A tyrosine on a lysine-rich helix is the landmark of this site on sirohydrochlorin cobaltochelatase from Candidatus Methanoliparales. The binder was an antibody Fv. All structures and rankings here were computed, and none was checked by experiment.

Target sequence: MDEDIGLLIVGHGSSLKYNKELVKSAASEFSEEFENVEVGFLNLQEPKIKDGIDKLLEKGVSKIVVFPLFLARGVHTLKDIPRELGLEDGESKGKIKFDGREVDIFYARPIENDKRLAEIALDRIKEAMP

Starting design: VH: QVQLQESGAEVMKPGASVKISCKATGYPFKWFDIEWMKQRPGGGLEYIGEIDHESGQPYYNEKFKGKATFTADTSSNTAYMQLSSLTSEDSAVYYCARSSFGLDYWGQGTTLTVSS VL: DIELTQSPATLSVTPGDSVSLSCRASQSIGQTVHWYQQKSHEPPRLLIKYYRTLMSGIPSRFSGSGSGTDFTLSINSVETEDFGMYFCGQDLLYLGTFGGGTKLEIK

A model of the two together, with the target as the first chain:
Amino acid sequence: MDEDIGLLIVGHGSSLKYNKELVKSAASEFSEEFENVEVGFLNLQEPKIKDGIDKLLEKGVSKIVVFPLFLARGVHTLKDIPRELGLEDGESKGKIKFDGREVDIFYARPIENDKRLAEIALDRIKEAMP
Amino acid sequence: QVQLQESGAEVMKPGASVKISCKATGYPFKWFDIEWMKQRPGGGLEYIGEIDHESGQPYYNEKFKGKATFTADTSSNTAYMQLSSLTSEDSAVYYCARSSFGLDYWGQGTTLTVSS
Amino acid sequence: DIELTQSPATLSVTPGDSVSLSCRASQSIGQTVHWYQQKSHEPPRLLIKYYRTLMSGIPSRFSGSGSGTDFTLSINSVETEDFGMYFCGQDLLYLGTFGGGTKLEIK
């Protein structure tokens, strides 16, 4: 991957440790493809989304791909996270200033509809069956 | 592959301090926290606490506040637990373990003996 | 804090017997119970995560069940290598807890 690109993985945040554990586990997997990976949380936990962006900018990236680790679109992915990123409602990219430094933001969609999601879910359904 | 290597056994006098290390290999240390446990002979496991390697935020079991202090060095992939003001009650085996949806990998344990 | 109560404290059995080990939580913990085995002079190892999911390499004679506050580890036809300590643990919050353990010993 281009060393000028950073990946920010965004989690919801929770008082429970499992959301943070899941997001960090994903970061571990994505670090095989991206040299610069950071995490950020919308609620309740550190680091915040802006802290993650700051860390990536300190590494010298000029482009950040933001992936929301969420199953579906909702208020958080459509409004709250874009607002934290400085994106206009409905925009999936933008040139944004953080602390006087410009960065290109590219906002990915959440997991949503994918056959692989159904395959994972079916495995969990089978595990629960008597 | 994933391995947690603890520092060797320690024999200490009451009132001293000791620092136990847990060196991680085979995985990206930054993304997985280390948790610490105490086990007395014939006894159960006690959770001491953990430190979030990303944020540096420690979490201590209330029973061990003031006794244990956690640090982590991400440049050397090593977690540390310092035990202070040692007494005979601190004689135990101390484990580090990786937190990943359960404690999936454990160190070999560090035996601490506190004797006068 | 969430307390985990294991019973019995000791199970004395003959190889070939089937056994059940109990872990009761002081409040509902959903499915976040993990089971650990500790043989003499060894560190614990994770057997079962999330009350019923066997870890890779764990024999199918081990199984987990339960709901809410009551969880069970079952060993169908105990083998000599199974003797040792068994702990349940939960990590719903950052500060996890362990049960007191059940010692599985030869009769």

Numbering runs sequentially along each chain; binder residues are marked VH or VL, and unmarked ones are the target's. Initially, VL residues surrounded that tyrosine, Y18, while acidic VH side chains met K17, K20 and K24.

Round 1 tried VH D33M/VH S99I/VL Y94S. VH D33 had a salt bridge with K24, VH S99 hydrogen-bonded to K17 and E21, and VL Y94 touched K17 and Q45. The variant ranked far worse than the start. No reliable pose emerged, though stripping polar partners from charged residues was a plausible cause.

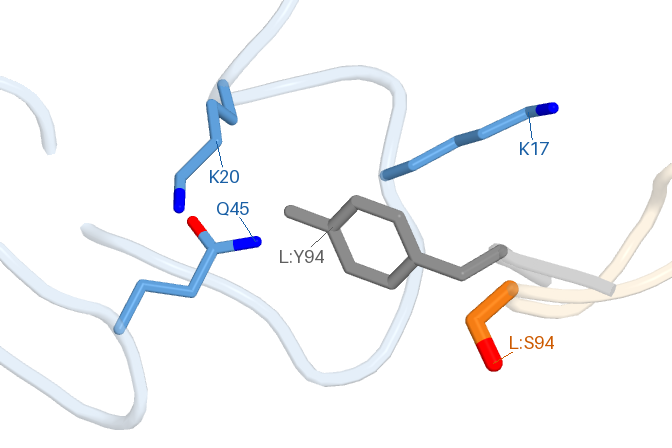
VL Y94S near K17, K20 and Q45, with the old side chain gray, the new one orange and target residues blue. In every panel, a dashed line is a polar contact in that particular model; the text goes by what most predictions agree on, which may be fewer bonds.

Round 2 made VH P28L/VL R52S, replacing a proline against S28 and an arginine hydrogen-bonded to the E127 backbone. This ranked better and became the running best. The leucine still met S28 and the serine had no lasting contact, so the contacts left the gain unexplained.

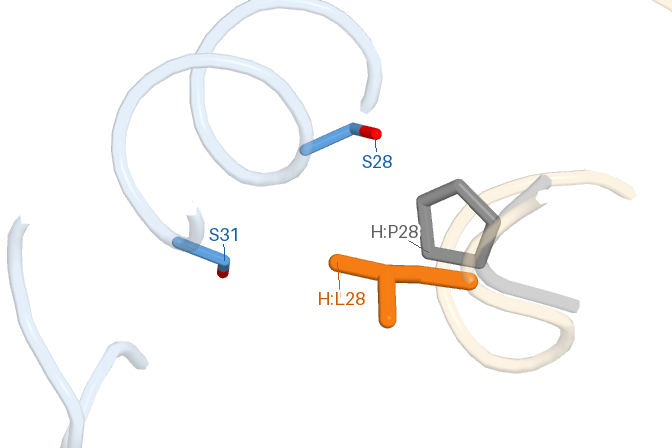
VH P28L beside S28 and S31.

In round 3, VH F32L/VH S99K/VL T53H altered a ring resting on S28, the serine bonded to E21 and a threonine grazing E127. The design was expected to be a far weaker binder. It had no dependable pose; a long, positive side chain near K17 may have been hard to accommodate.

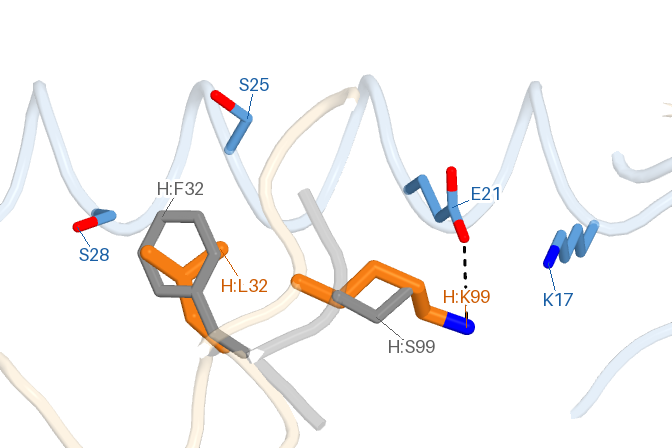
VH S99K and VH F32L with K17, E21, S25 and S28.

VH W31V/VL L92V followed in round 4. The tryptophan spanned K24, A27, S28 and V37 through V39 and hydrogen-bonded to S31, while the leucine touched L16. The pair ranked far worse, with no trustworthy pose. Valine was probably too small for that broad patch, although neither edit was tested alone.

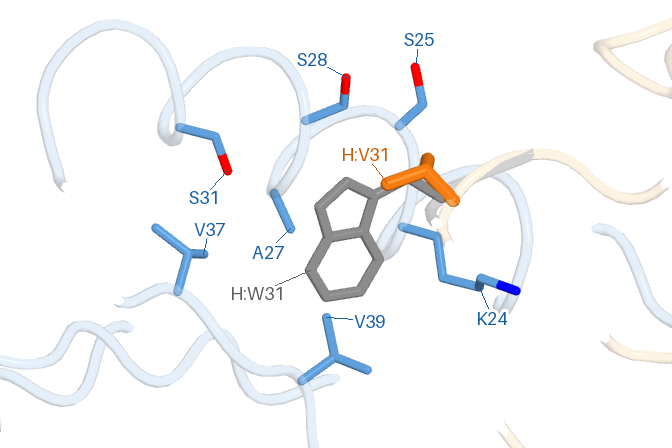
VH W31V among K24, S25, A27, S28, S31, V37 and V39.

Round 5 tested VH S99G/VL Y94W, at the serine bonded to E21 and the tyrosine against K17. The ranking held about level, and the running best stayed. Glycine only brushed E21, while tryptophan reached both K17 and K20. Either the serine's bond was dispensable or the larger ring compensated.

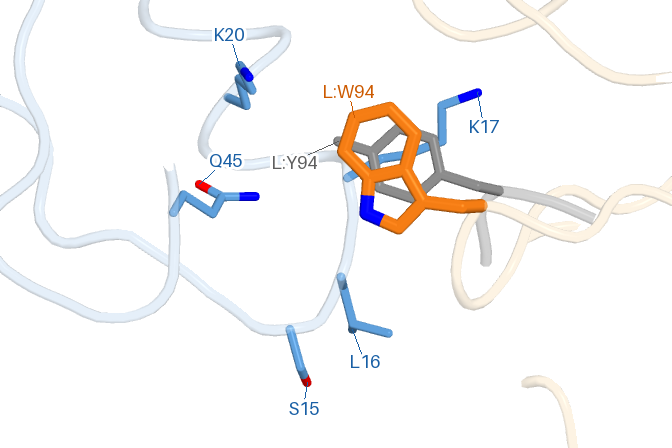
VL Y94W with S15, L16, K17, K20 and Q45.

Round 6 introduced VH E54L/VL L93Y. The glutamate touched P47 and paired with K55 but lay near the like-charged E38; the leucine skimmed S15, L16 and K17. Predicted to be a stronger binder, this became the running best. VH L54 lay against K24 and P47, and VL Y93 against L16. Y18 gained contacts with VH F101 and VL H34 while losing a backbone hydrogen bond with VL D91. Relieved repulsion and better nonpolar packing may both have helped.

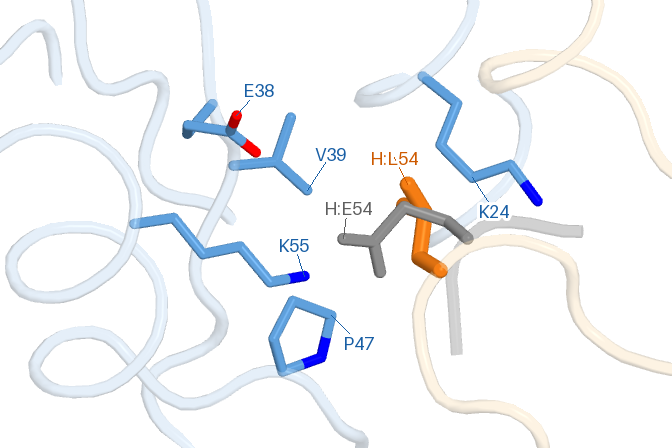
VH E54L amid K24, E38, V39, P47 and K55.

Round 7 combined VH E50Y/VH F101H/VL L92F. VH E50 paired with K17, VH F101 contacted Y18, E21 and L22, and VL L92 touched L16 and bonded to K17 backbone to backbone. The combination ranked worse. The tyrosine found no stable partner, the histidine bonded to S25 but left Y18 and L22, and the phenylalanine only grazed the target. VL D91 picked up a salt bridge with K17, apparently too little to offset these losses.

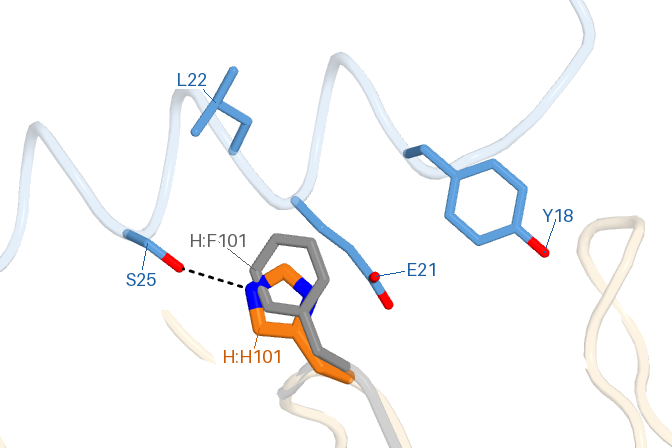
VH F101H with Y18, E21, L22 and S25.

For round 8, VH D33S/VL Y94D replaced the aspartate paired with K24 and the tyrosine touching K17 and Q45. A weaker binder was predicted. VH S33 kept a hydrogen bond to K24 and VL D94 formed a salt bridge with K20, but Y18 lost VH F101 and VL H34. Giving up a charge beside K24 may have cost more than the new pairing returned.

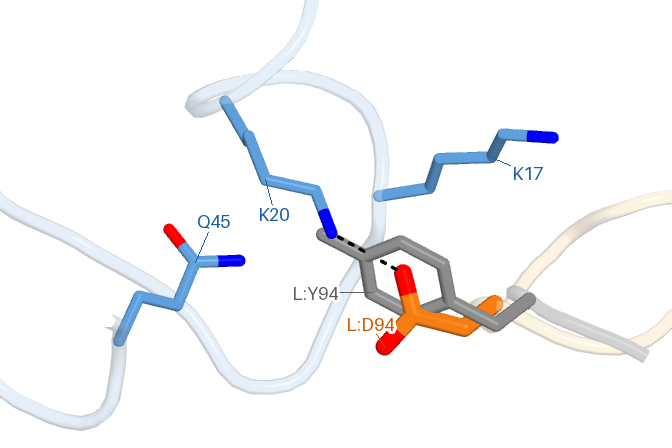
VL Y94D near K17, K20 and Q45.

Round 9 brought VH L28A/VH D52G, at a leucine lightly touching S28 and S31 and an aspartate paired with K20. This ranked far worse. Alanine still grazed S28, glycine held no contact, and VH L54 left P47. Although VH D33 took over K20, losing an acid and loosening the loop with glycine seemed the likelier cause.

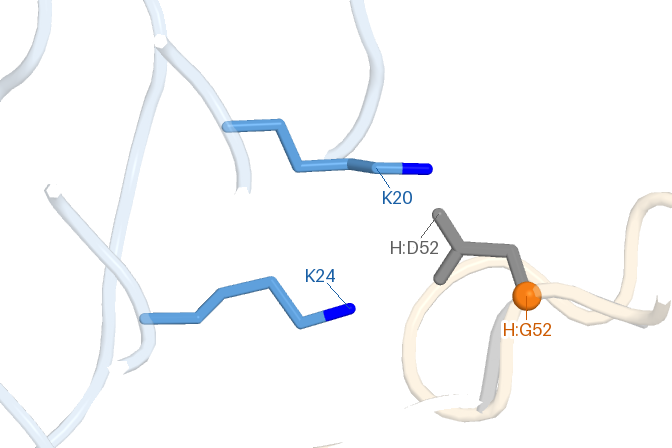
VH D52G beside K20 and K24.

Round 10, VH F32Y/VL Y50M, exchanged the rings lying against S28 and Y18, respectively. It ranked about the same and was not kept. Each replacement retained its partner, suggesting some latitude in which bulky side chain filled these positions.

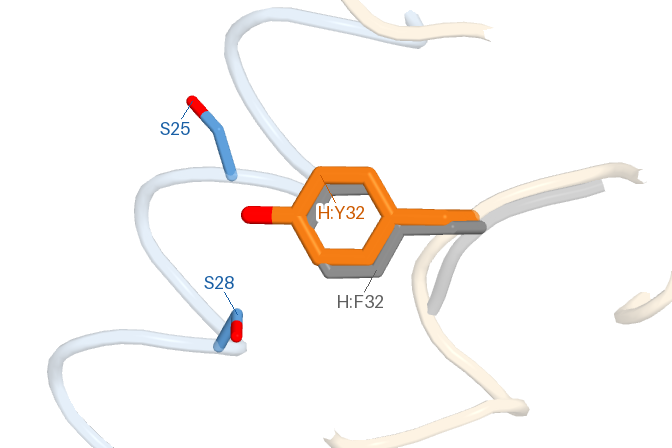
VH F32Y beside S25 and S28.

Round 11 joined VH W31F/VL Q31T/VL Y94D. The tryptophan covered its patch around A27 and V39, the glutamine had no regular contact, and the tyrosine met K17 and Q45. The design ranked better and took over as the running best. VH F31 kept A27, S28, V37 and V39, while VL T31 stayed off the target. VL D94 made a backbone hydrogen bond to K17 and paired with K20, which VH D52 released. VH F32 and VH F101 reached S25, and VH L54 reached V39. Unlike in round 8, VH D33 was present, so the two acids may have worked well together, though no edit was isolated.

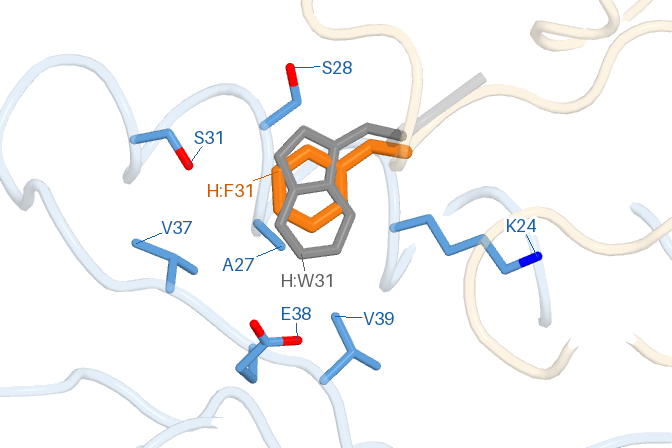
VH W31F among K24, A27, S28, S31, V37, E38 and V39.

In round 12, VH S55L/VH Y59F changed a serine against E46 and a tyrosine just reaching K20. The result ranked worse. Leucine added P47, but phenylalanine made no consistent contact and VH F32 lost S25. Removing hydroxyls beside charged residues may have been unfavorable.

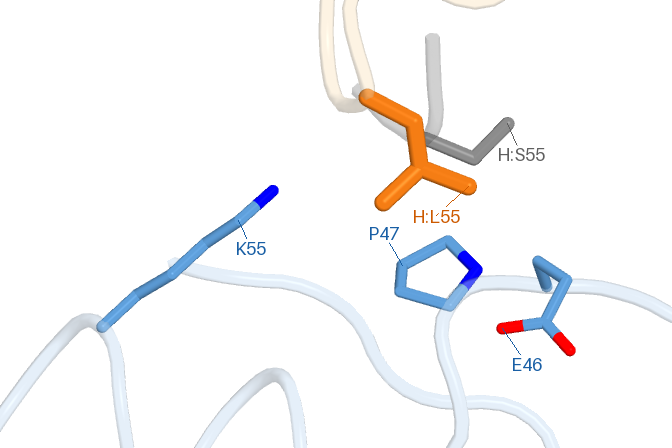
VH S55L near E46, P47 and K55.

Round 13 tried VH L54M/VH Y59W/VH F101M. The leucine touched K24, V39 and P47, the tyrosine grazed K20, and the phenylalanine spanned Y18, E21, L22 and S25. This was expected to be a much weaker binder. VH M54 lost P47 while gaining a backbone hydrogen bond to K55, VH W59 found no partner, and VH M101 covered less of the helix. VL D91 also came near the like-charged E21. Flexible methionines perhaps fitted these surfaces less snugly.

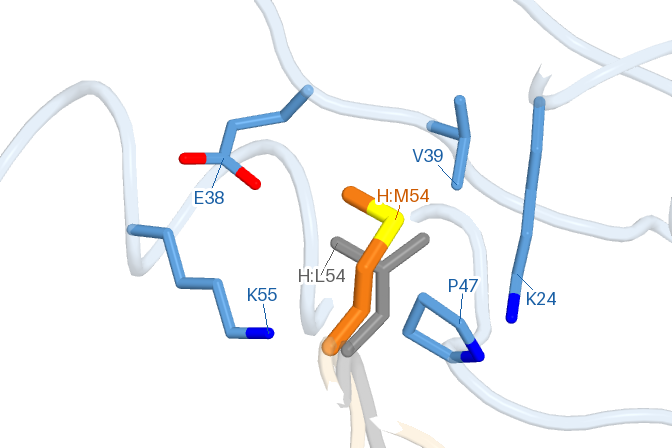
VH L54M amid K24, E38, V39, P47 and K55.

VH S99N/VL Y93F, in round 14, altered the serine bonded to E21 and the tyrosine against S15 and L16. It ranked far worse. Asparagine kept E21 and phenylalanine kept L16, but S15 was released, VH F101 left Y18, and the K17 salt bridge with VH E50 gave way to one with VL D91. Every enlargement of VH S99 had accompanied a large drop, while glycine had not, suggesting a cramped position.

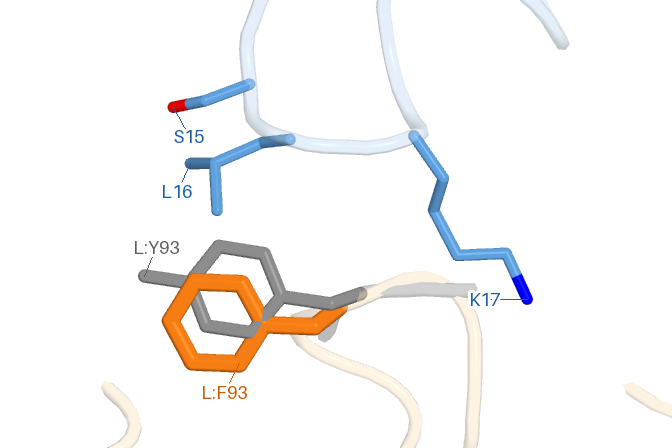
VL Y93F with S15, L16 and K17.

Round 15 made VH F31W/VH S100N, at the ring against A27, S28, V37 and V39 and a serine skimming E21. The ranking was essentially unchanged, so the running best stood. Tryptophan regained E38 and its S31 hydrogen bond, VH L54 lost V39, and asparagine only brushed E21 and S25. Either aromatic seemed acceptable, which argued against crediting round 11 to VH W31F alone.

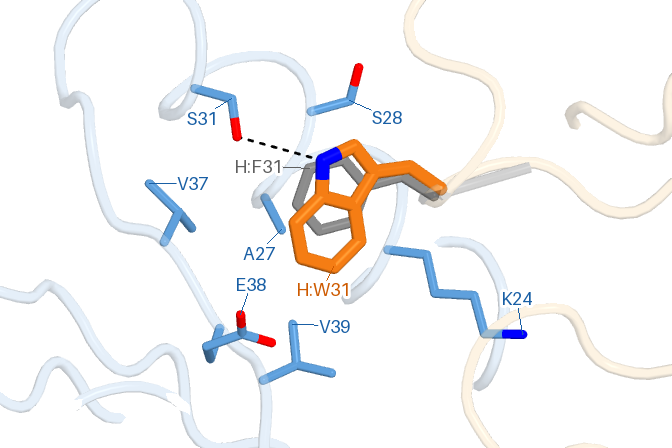
VH F31W among K24, A27, S28, S31, V37, E38 and V39.

The overall best came from round 11 and carried VH P28L/VH W31F/VH E54L and VL Q31T/VL R52S/VL L93Y/VL Y94D. It ranked far better than the start, with a confidently predicted interface.

Final design: VH: QVQLQESGAEVMKPGASVKISCKATGYLFKFFDIEWMKQRPGGGLEYIGEIDHLSGQPYYNEKFKGKATFTADTSSNTAYMQLSSLTSEDSAVYYCARSSFGLDYWGQGTTLTVSS VL: DIELTQSPATLSVTPGDSVSLSCRASQSIGTTVHWYQQKSHEPPRLLIKYYSTLMSGIPSRFSGSGSGTDFTLSINSVETEDFGMYFCGQDLYDLGTFGGGTKLEIK

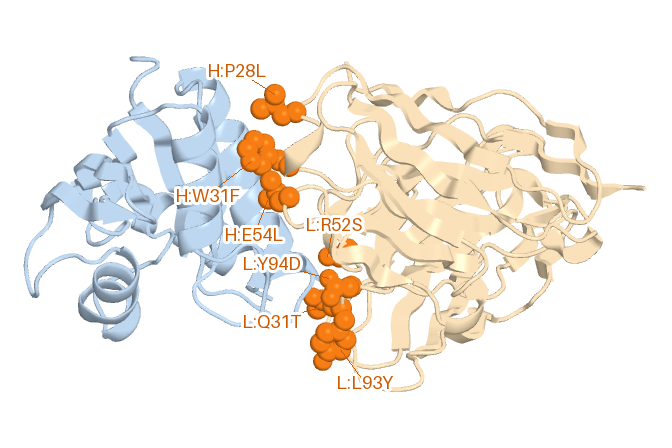
The final complex, with the target pale blue, the binder pale orange and side chains differing from the start as orange spheres.

Taken together, and allowing that edits always came in groups, the predictions favored acids facing the target's lysines: VH E35 and VH E50 for K17, VH D33 and VH D52 for K24, and VL D94 for K20. Around these they favored an aromatic at VH 31 over A27, V37 and V39, phenylalanine at VH 101 across Y18 and L22, and leucine at VH 54 between K24, V39 and P47. On the VL side, the preferred design had leucine at 92 and tyrosine at 93 against L16, with tyrosine or methionine tolerated at 50 beside Y18. The predictions disfavored enlarging VH S99 beside E21, neutralizing VH D33, VH E50 or VH D52, replacing the rings at VH 31 or VH 101 with smaller or more flexible groups, and making VH 55 and VH 59 more hydrophobic.